A cystatin-binding antibody design, one side chain at a time

A tryptophan on a helix is the most distinctive residue of this site, which also takes in hydrophobic strand residues and several charged loop residues. It belongs to a cystatin domain-containing protein from a flowering plant, and the sequence used here may be just one domain. The binder is an antibody Fv with a heavy chain (HC) and a light chain (LC). All structures and effects on binding are a model's predictions, and none has been measured.

Target: MARKSGSLVGGWKPIEDIKDPHVQELGEFAVSEHNKEAKKNLKFDQVVRGDTQVVSGLKYRLVVTAKDGSVKNEYEAIVWEKAWLGFKNLTSFKQL

Starting design: VH: EVQLVESGGGLVQPGGSLRLSCAASGFTFRSYDMSWVRQAPGKGLEWVSLILSVGYTFYADSVKGRFIISRDNSKNTLYLQMNSLRAEDTAVYYCARVTRKGAMDVWGQGTTVTVSS VL: DIQLTQSPSFLSASVGDRVTITCRASQGILSALAWYQQKPGKAPKLLIYGASSLQSGVPSRFSGSGSGTEFKLTISSLQPEDFATYYCQQYYDLFAITFGQGTRLEIK

Modelled complex:
Amino acid sequence: MARKSGSLVGGWKPIEDIKDPHVQELGEFAVSEHNKEAKKNLKFDQVVRGDTQVVSGLKYRLVVTAKDGSVKNEYEAIVWEKAWLGFKNLTSFKQL
Amino acid sequence: EVQLVESGGGLVQPGGSLRLSCAASGFTFRSYDMSWVRQAPGKGLEWVSLILSVGYTFYADSVKGRFIISRDNSKNTLYLQMNSLRAEDTAVYYCARVTRKGAMDVWGQGTTVTVSS
Amino acid sequence: DIQLTQSPSFLSASVGDRVTITCRASQGILSALAWYQQKPGKAPKLLIYGASSLQSGVPSRFSGSGSGTEFKLTISSLQPEDFATYYCQQYYDLFAITFGQGTRLEIK
């Protein structure tokens, strides 16, 4: 919840600058964490679109491309971040 | 060189409005969160508002509903629209850059707002 | 909101002294605390972030410690240029930042 702003609670806001280095870093983090959890070897390619949500921190809903062998697929990842506390966590990862 | 320069302060009557600007240079402005902090004469620092790089805004209870923080990334400029001004809003207003580690590592020199009859 | 209470509010000390200023939070804030120095007529300057990390360009006589609810700023050997007011700030709740009330340090 945006405690002091009156911003929309539970709404998703599109990411304007998808090429922002931090956004791309979060996409790479999501693929890496999924590989550990699911014992896969996907190769992160890029974040192609996404949005954010204010919670107790920020949730990022990212569409990433990653290679599974020679095949490039799209995946949806949800990452919860409180950057100022050094916290990030992959909460969802699924192939689209 | 990283710099923040505030402007737009002045003398205004209670109930009036002012718009403060903070011109940023020497860094990738769109990638940083930005904040306004104020200091009344002879008093301590008081946080006013925060705008995230992704555009969400947050306010102290004392200014909520009266002040509007905004940014124009194409002009590297942070704004504070102050409406319904009160005597207790009299202060020096600083803009500050907020790092990903949450601290305010660069501050402007401040601009003075005086709200008086 | 998270309240920060500094002690002492006012401190007088001599050049060369070791000085400690305390900041106490009304709830646990991990290490999400910063310290600032402000000289009269000037903007605040970041000294310490993350409770104990020294900001670039800050003299090594400044150090920070603590976690949870109690934090300290220490000046190991006070210099004449350290005459200032010092503020702590929490960013554990980045969406509701708060400052301590300040500690004014005078040099005898």
């Amino acid at each position: 919840m945006a405690r002091k702003s009156g911003s929309l609670v539970g709404g998703w806001k599109p990411i304007e600058d998808i090429k922002d280095p931090h956004v791309q870093e979060l996409g790479e983090f999501a693929v890496s964490e999924h590989n550990k959890e699911a014992k896969k070897n996907l190769k992160f390619d890029q974040v192609v679109r996404g949005d954010t949500q204010v919670v107790s921190g920020l949730k990022y809903r990212l569409v990433v491309t990653a290679k599974d062998g020679s095949v490039k697929n799209e995946y949806e990842a949800i990452v919860w971040e409180k950057a100022w506390l050094g916290f990030k966590n992959l909460t969802s990862f699924k192939q689209l | 060189e990283v710099q923040l320069v505030e402007s737009g302060g002045g003398l205004v009557q209670p109930g009036g409005s002012l718009r403060l600007s903070c011109a940023a240079s020497g860094f990738t402005f769109r990638s940083y969160d930005m904040s306004w902090v104020r200091q009344a004469p002879g008093k301590g620092l008081e946080w006013v508002s925060l705008i995230l790089s992704v555009g969400y805004t947050f306010y102290a209870d004392s200014v909520k509903g009266r002040f509007i923080i905004s940014r124009d990334n194409s002009k590297n400029t942070l704004y504070l629209q102050m409406n319904s001004l009160r005597a207790e809003d009299t202060a020096v207003y600083y803009c500050a850059r907020v790092t990903r580690k949450g601290a305010m590592d660069v501050w402007g020199q401040g601009t003075t707002v005086t709200v008086s009859s | 909101d998270i309240q920060l209470t500094q002690s002492p509010s006012f401190l007088s000390a001599s050049v060369g002294d070791r000085v400690t200023i305390t900041c106490r939070a009304s709830q646990g804030i991990l290490s999400a605390l910063a310290w600032y120095q402000q000289k009269p007529g000037k903007a605040p300057k970041l000294l310490i972030y993350g409770a104990s990390s020294l900001q670039s360009g800050v003299p090594s006589r400044f150090s920070g410690s603590g976690s949870g609810t109690e934090f300290k700023l220490t000046i190991s050997s006070l210099q004449p240029e350290d005459f200032a007011t010092y503020y702590c700030q929490q960013y554990y709740d980045l969406f509701a930042i708060t400052f301590g009330q300040g500690t004014r340090l005078e040099i005898k």

Binder residues carry HC or LC and are numbered sequentially along each chain, not by an antibody scheme. Residues without a chain label belong to the target.

At the start, LC Tyr92, Leu94 and Phe95, all in CDR-L3, gather around that tryptophan, Trp84. CDR-H2 covers the strand residues Thr52, Val54 and Leu58, and HC Arg30 forms a salt bridge with Asp17. Each candidate modifies the running best and is compared with it.

1. Changing HC tyrosine 56 to tryptophan and HC arginine 100 to asparagine is predicted to stabilize the complex. In CDR-H2, the larger ring keeps Lys13, Val54 and one hydrogen bond to Thr52, and trades Leu58 for Leu8, Gly11 and Gln53. In CDR-H3, HC Asn100 only grazes Ala83 and Trp84, whereas the arginine lay against His22 and shared a backbone hydrogen bond with Trp84. LC Phe95 also gains Val54, while HC Val54 loses its bond to Lys13. The ring's broader coverage may explain the gain, though neither change is tested alone. Both carry forward.

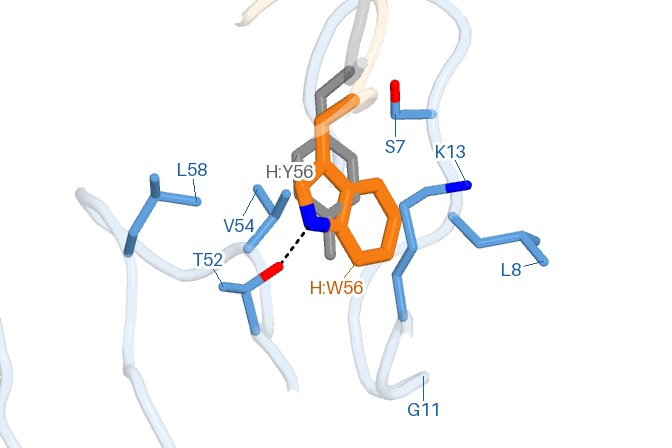
HC tyrosine 56 to tryptophan near Leu8, Lys13, Thr52 and Val54, with the old side chain gray, the new one orange and target residues blue. The close-ups each come from a single predicted structure, whose polar contacts are dashed; the discussion ignores those that don't recur across predictions.

2. HC phenylalanine 58 to asparagine, with HC asparagine 100 to isoleucine, is predicted to destabilize the complex sharply. The model cannot place this binder reliably, so there are no new contacts to read. HC Phe58, in CDR-H2, rested on Val54, and a small polar amide is probably a poor partner for that hydrophobic side chain.

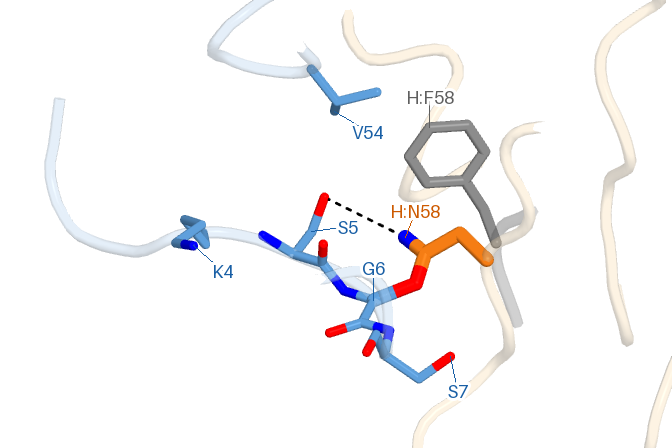
HC phenylalanine 58 to asparagine, with Val54 and Lys4 through Ser7.

3. With HC arginine 30 to tyrosine and LC aspartate 93 to glutamate, the complex is predicted to be much less stable. The CDR-H1 salt bridge to Asp17 gives way to a glancing touch, and HC Trp56 loses its packing against Thr52, although LC Tyr91 gains some against Trp84. Neither acid at LC 93 holds a steady contact, making the lost charge pair the likelier cause.

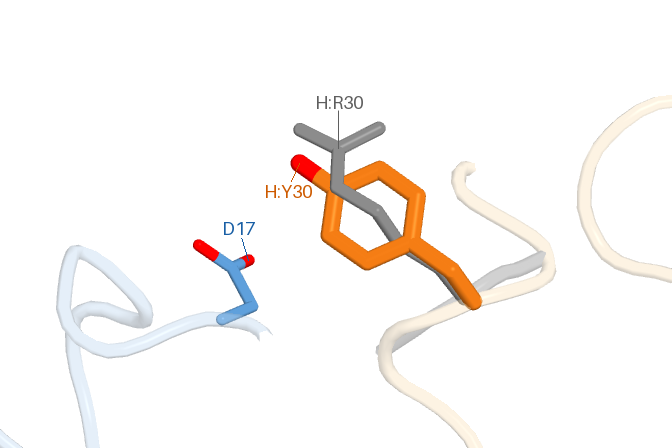
HC arginine 30 to tyrosine, beside Asp17.

4. Next come LC tyrosine 91 to phenylalanine and LC phenylalanine 95 to tryptophan, which are predicted to destabilize the complex greatly. LC Phe91 keeps the backbone hydrogen bond to Trp84 and adds packing there. But LC Phe95 spanned Val54, Gly57, Leu58 and Trp84, and its replacement reaches only Val54 and Ser56. HC Trp56 also loses Gly11. The bulkier ring may not fit between strand and helix.

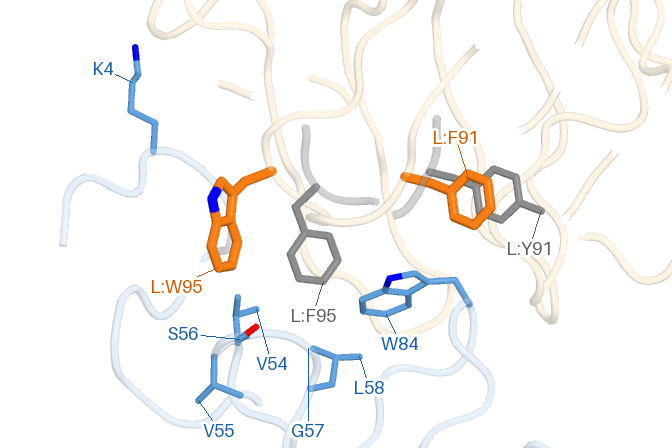
LC phenylalanine 95 to tryptophan and tyrosine 91 to phenylalanine, with Val54 through Leu58 and Trp84.

5. LC tyrosine 92 to phenylalanine and LC leucine 94 to valine bring a large predicted destabilization. No dependable binding arrangement emerges. LC Tyr92 lay against Leu85 and bonded to Trp84 through its backbone, while LC Leu94 leaned on Trp84. Removing a hydroxyl or shortening a side chain looks modest, but either might loosen this corner.

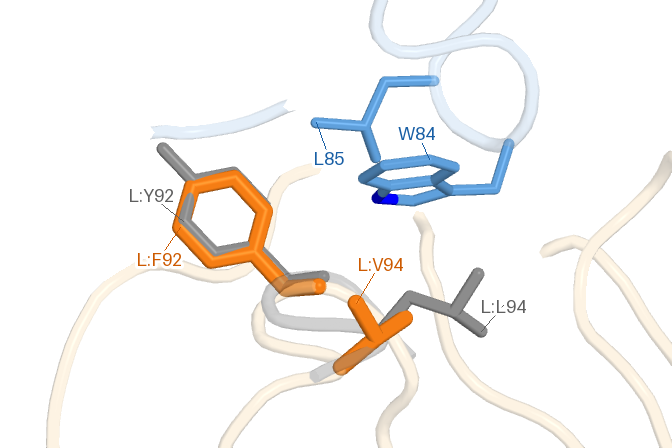
LC tyrosine 92 to phenylalanine and leucine 94 to valine near Trp84 and Leu85, overlaid on the earlier pose.

6. Changing LC tyrosine 91 to leucine and LC phenylalanine 95 to leucine is predicted to destabilize the complex severely. The binder's position becomes uncertain. Leucine remains hydrophobic but lacks the flat ring that let LC Phe95 touch both Val54 and Trp84, so shape may matter here. The lost ring at LC 91 could also contribute.

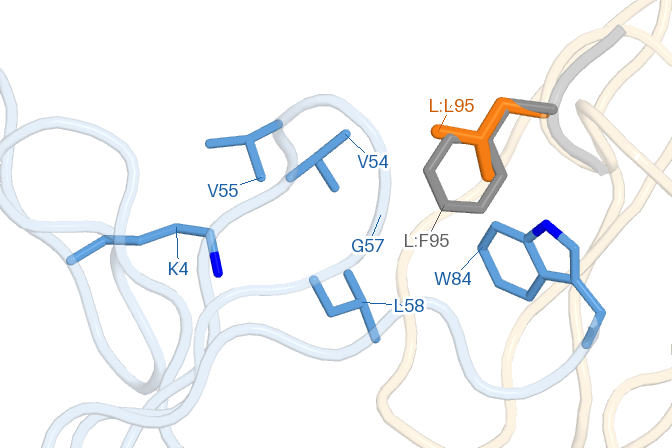
LC phenylalanine 95 to leucine, with Val54, Gly57, Leu58 and Trp84.

7. For HC tyrosine 59 to threonine with LC phenylalanine 95 to glycine, the prediction is a far less stable complex. The model settles on no trustworthy placement. HC Tyr59, in CDR-H2, had no lasting target contact, so suspicion falls on the glycine, which removes the entire side chain linking strand and helix.

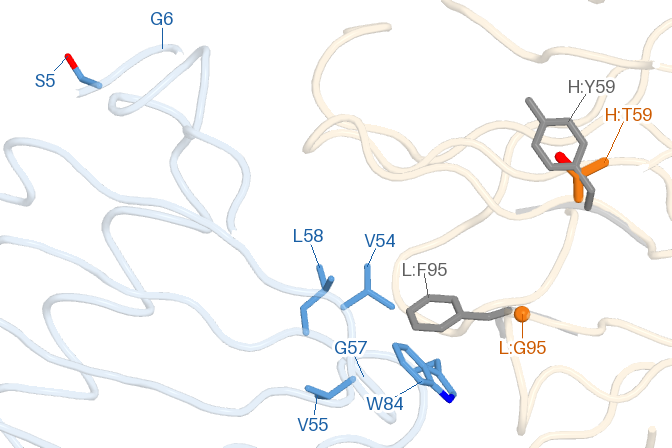
LC phenylalanine 95 to glycine and HC tyrosine 59 to threonine, with Ser5, Val54, Leu58 and Trp84.

8. HC phenylalanine 58 to asparagine returns, now with LC leucine 94 to glutamate, and is predicted to destabilize the complex heavily. Again the docking is unreliable. Both changes put polar groups where hydrophobic ones met Val54 and Trp84, and burying a carboxylate without a partner is usually costly.

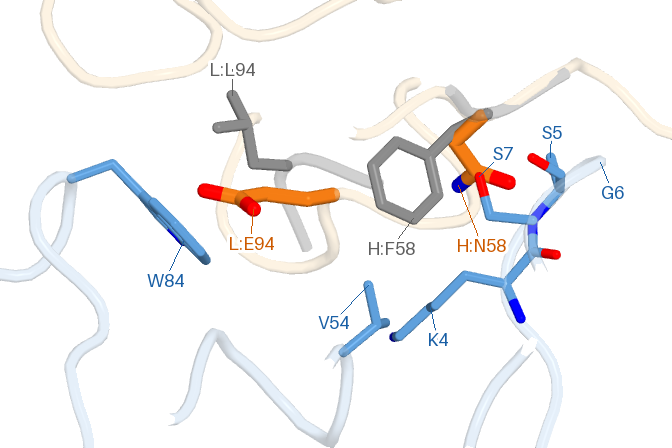
HC phenylalanine 58 to asparagine and LC leucine 94 to glutamate near Val54 and Trp84, overlaid on the earlier pose.

9. Pairing HC leucine 52 to phenylalanine with LC phenylalanine 95 to tyrosine is predicted to destabilize the complex markedly. The new contacts cannot be read with confidence. Both original residues touched Leu58, HC Leu52 doing so from CDR-H2, and the added ring and hydroxyl may crowd that hydrophobic patch.

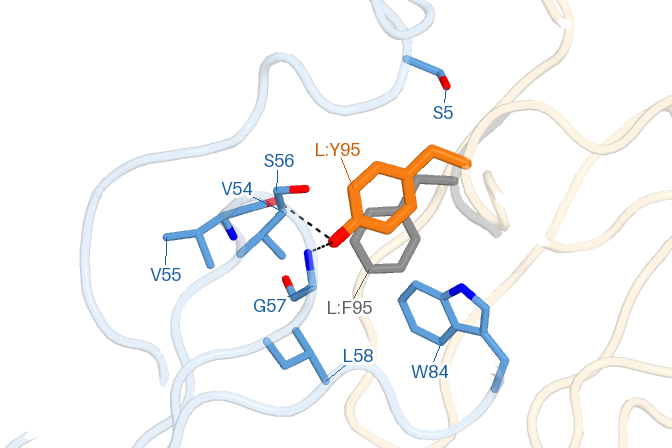
LC phenylalanine 95 to tyrosine, with Val54 through Leu58 and Trp84.

10. With HC phenylalanine 58 to leucine and LC tyrosine 92 to tryptophan, predicted stability falls steeply. The model finds no convincing fit. One change shrinks the surface against Val54 and the other enlarges the ring against Leu85. Either could spoil the match despite keeping a hydrophobic side chain.

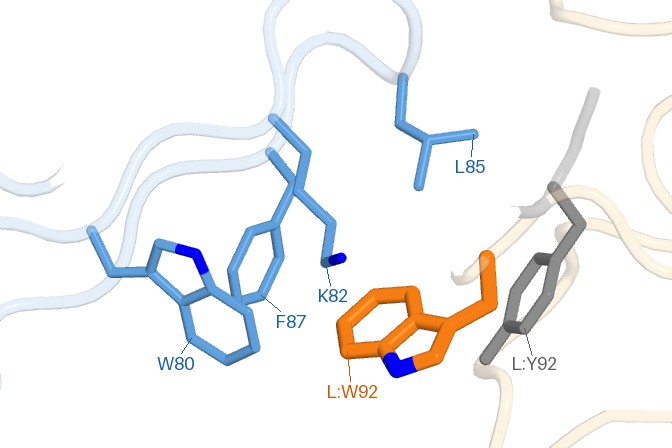
LC tyrosine 92 to tryptophan, with Trp80, Lys82, Leu85 and Phe87.

11. HC phenylalanine 58 to methionine and LC tyrosine 91 to asparagine are predicted to destabilize the complex substantially. Yet HC Met58 still meets Val54, and LC Asn91 keeps the backbone bond to Trp84. The contacts do not explain this result, though the two lost rings may have supported the binder's own loops.

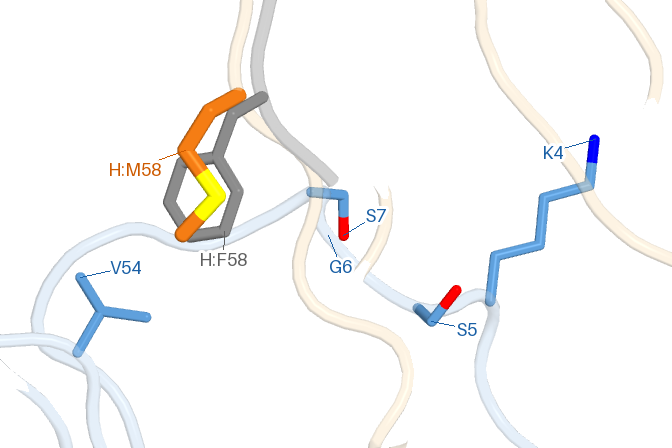
HC phenylalanine 58 to methionine, with Val54 and Lys4 through Ser7.

12. Changing HC lysine 101 to tryptophan and LC tyrosine 92 to phenylalanine is predicted to leave the complex much less stable. Its geometry is unresolved. HC Lys101, in CDR-H3, only brushed Trp84, and a bulky ring may lack room there. The change at LC 92 is shared with candidate 5, hinting that the hydroxyl matters without isolating it.

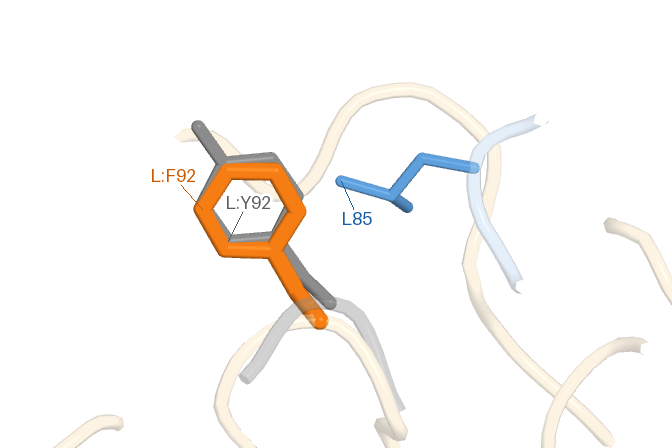
LC tyrosine 92 to phenylalanine beside Leu85, overlaid on the earlier pose.

13. HC threonine 57 to leucine, together with HC phenylalanine 58 to glutamine, is predicted to destabilize the complex by a wide margin. No clear binding mode remains. HC Thr57 merely skimmed Ser5 and Gly6, so losing the neighboring ring against Val54 seems the more plausible cause.

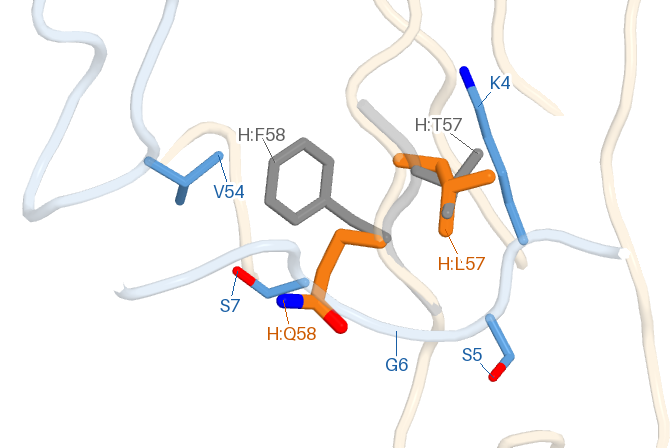
HC threonine 57 to leucine and phenylalanine 58 to glutamine, with Ser5, Gly6 and Val54.

14. HC glycine 55 to leucine and LC leucine 94 to methionine are predicted to stabilize the complex. The CDR-H2 glycine hardly reached Lys13, whereas HC Leu55 lies against Glu16, perhaps along the nonpolar part of its side chain. LC Met94 preserves the contact with Trp84, and HC Ser31 gains a hydrogen bond to Asp20. The pair may work by extending the interface while keeping its center covered. Both join the running best.

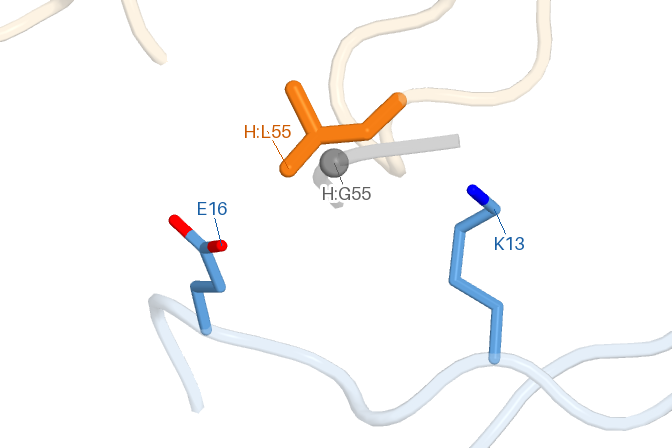
HC glycine 55 to leucine, with Lys13 and Glu16.

15. LC tyrosine 91 to isoleucine and LC tyrosine 92 to valine are predicted to destabilize the complex strongly. The binder shifts. LC Ile91 now presses on Trp84, which the tyrosine only grazed in the running best, and HC Leu50, HC Val98 and LC Ile97 join it. However, LC Val92 loses both the backbone bond and Leu85, and LC Phe95 leaves Trp84. The new packing apparently cannot replace the original arrangement.

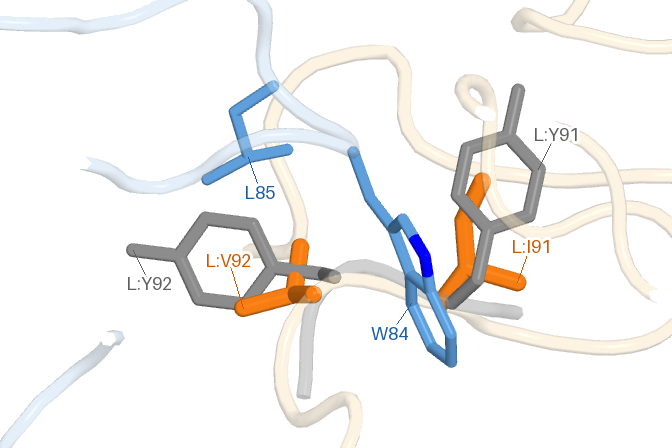
LC tyrosine 92 to valine and tyrosine 91 to isoleucine, with Trp84 and Leu85.

16. Changing HC alanine 103 to glycine and LC isoleucine 97 to threonine is predicted to stabilize the complex. Neither position, in CDR-H3 and CDR-L3 respectively, holds a steady target contact before or after, but LC Tyr91 now rests against Trp84. Smaller side chains may let the loops settle, an indirect effect the contacts cannot confirm. Both changes are kept.

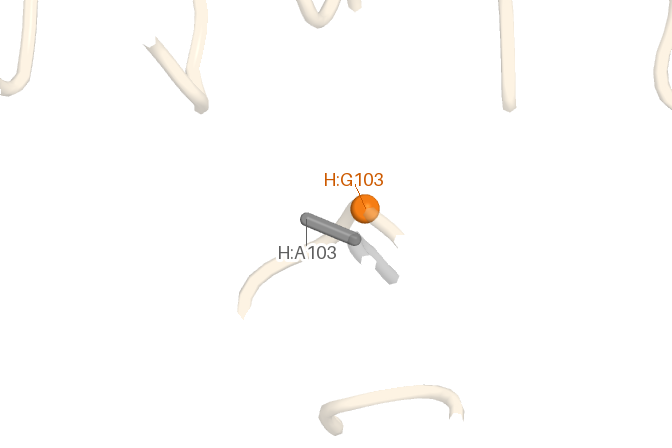
HC alanine 103 to glycine, with no target residue near enough to draw.

Candidate 16 is the overall best, combining the changes from candidates 1, 14 and 16. It is predicted to form a far more stable complex than the starting design, with a confidently modelled interface.

Final design: VH: EVQLVESGGGLVQPGGSLRLSCAASGFTFRSYDMSWVRQAPGKGLEWVSLILSVLWTFYADSVKGRFIISRDNSKNTLYLQMNSLRAEDTAVYYCARVTNKGGMDVWGQGTTVTVSS VL: DIQLTQSPSFLSASVGDRVTITCRASQGILSALAWYQQKPGKAPKLLIYGASSLQSGVPSRFSGSGSGTEFKLTISSLQPEDFATYYCQQYYDMFATTFGQGTRLEIK

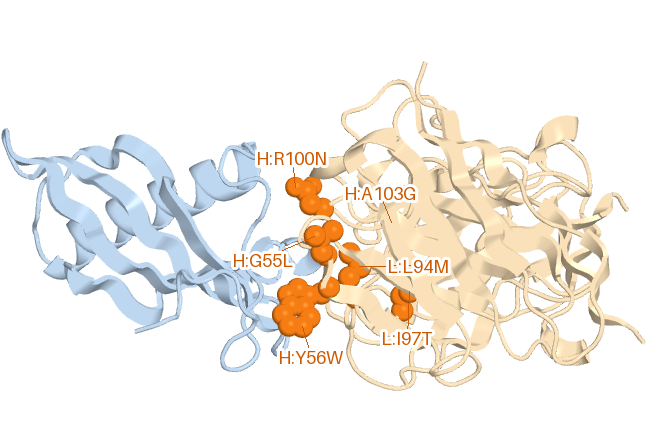
The final complex, with the target pale blue, the binder pale orange and side chains that differ from the start as orange spheres.

So what does this target want? The predictions favor enclosing Trp84 with an aromatic ring at LC 91, a long nonpolar side chain such as methionine at LC 94, and phenylalanine at LC 95, which also reaches Val54 and Gly57. LC Tyr92 covers Leu85, and both it and HC Asn100 bond to Trp84 through the backbone in the final model. Along the strands, they favor HC Leu52 against Leu58, HC Phe58 against Val54, and HC Trp56 across Lys13 and Val54 with a hydrogen bond to Thr52, which HC Val54 also touches. At the edge, they favor a positive charge at HC 30 for Asp17, a hydrogen-bonding serine at HC 31 for Asp20, and leucine at HC 55 against Glu16.

They disfavor breaking the salt bridge, putting polar groups on the hydrophobic contacts, and replacing HC Phe58 or LC Tyr91, Tyr92 or Phe95, even with close relatives. Because every change came with a partner, these preferences are inferences about individual positions.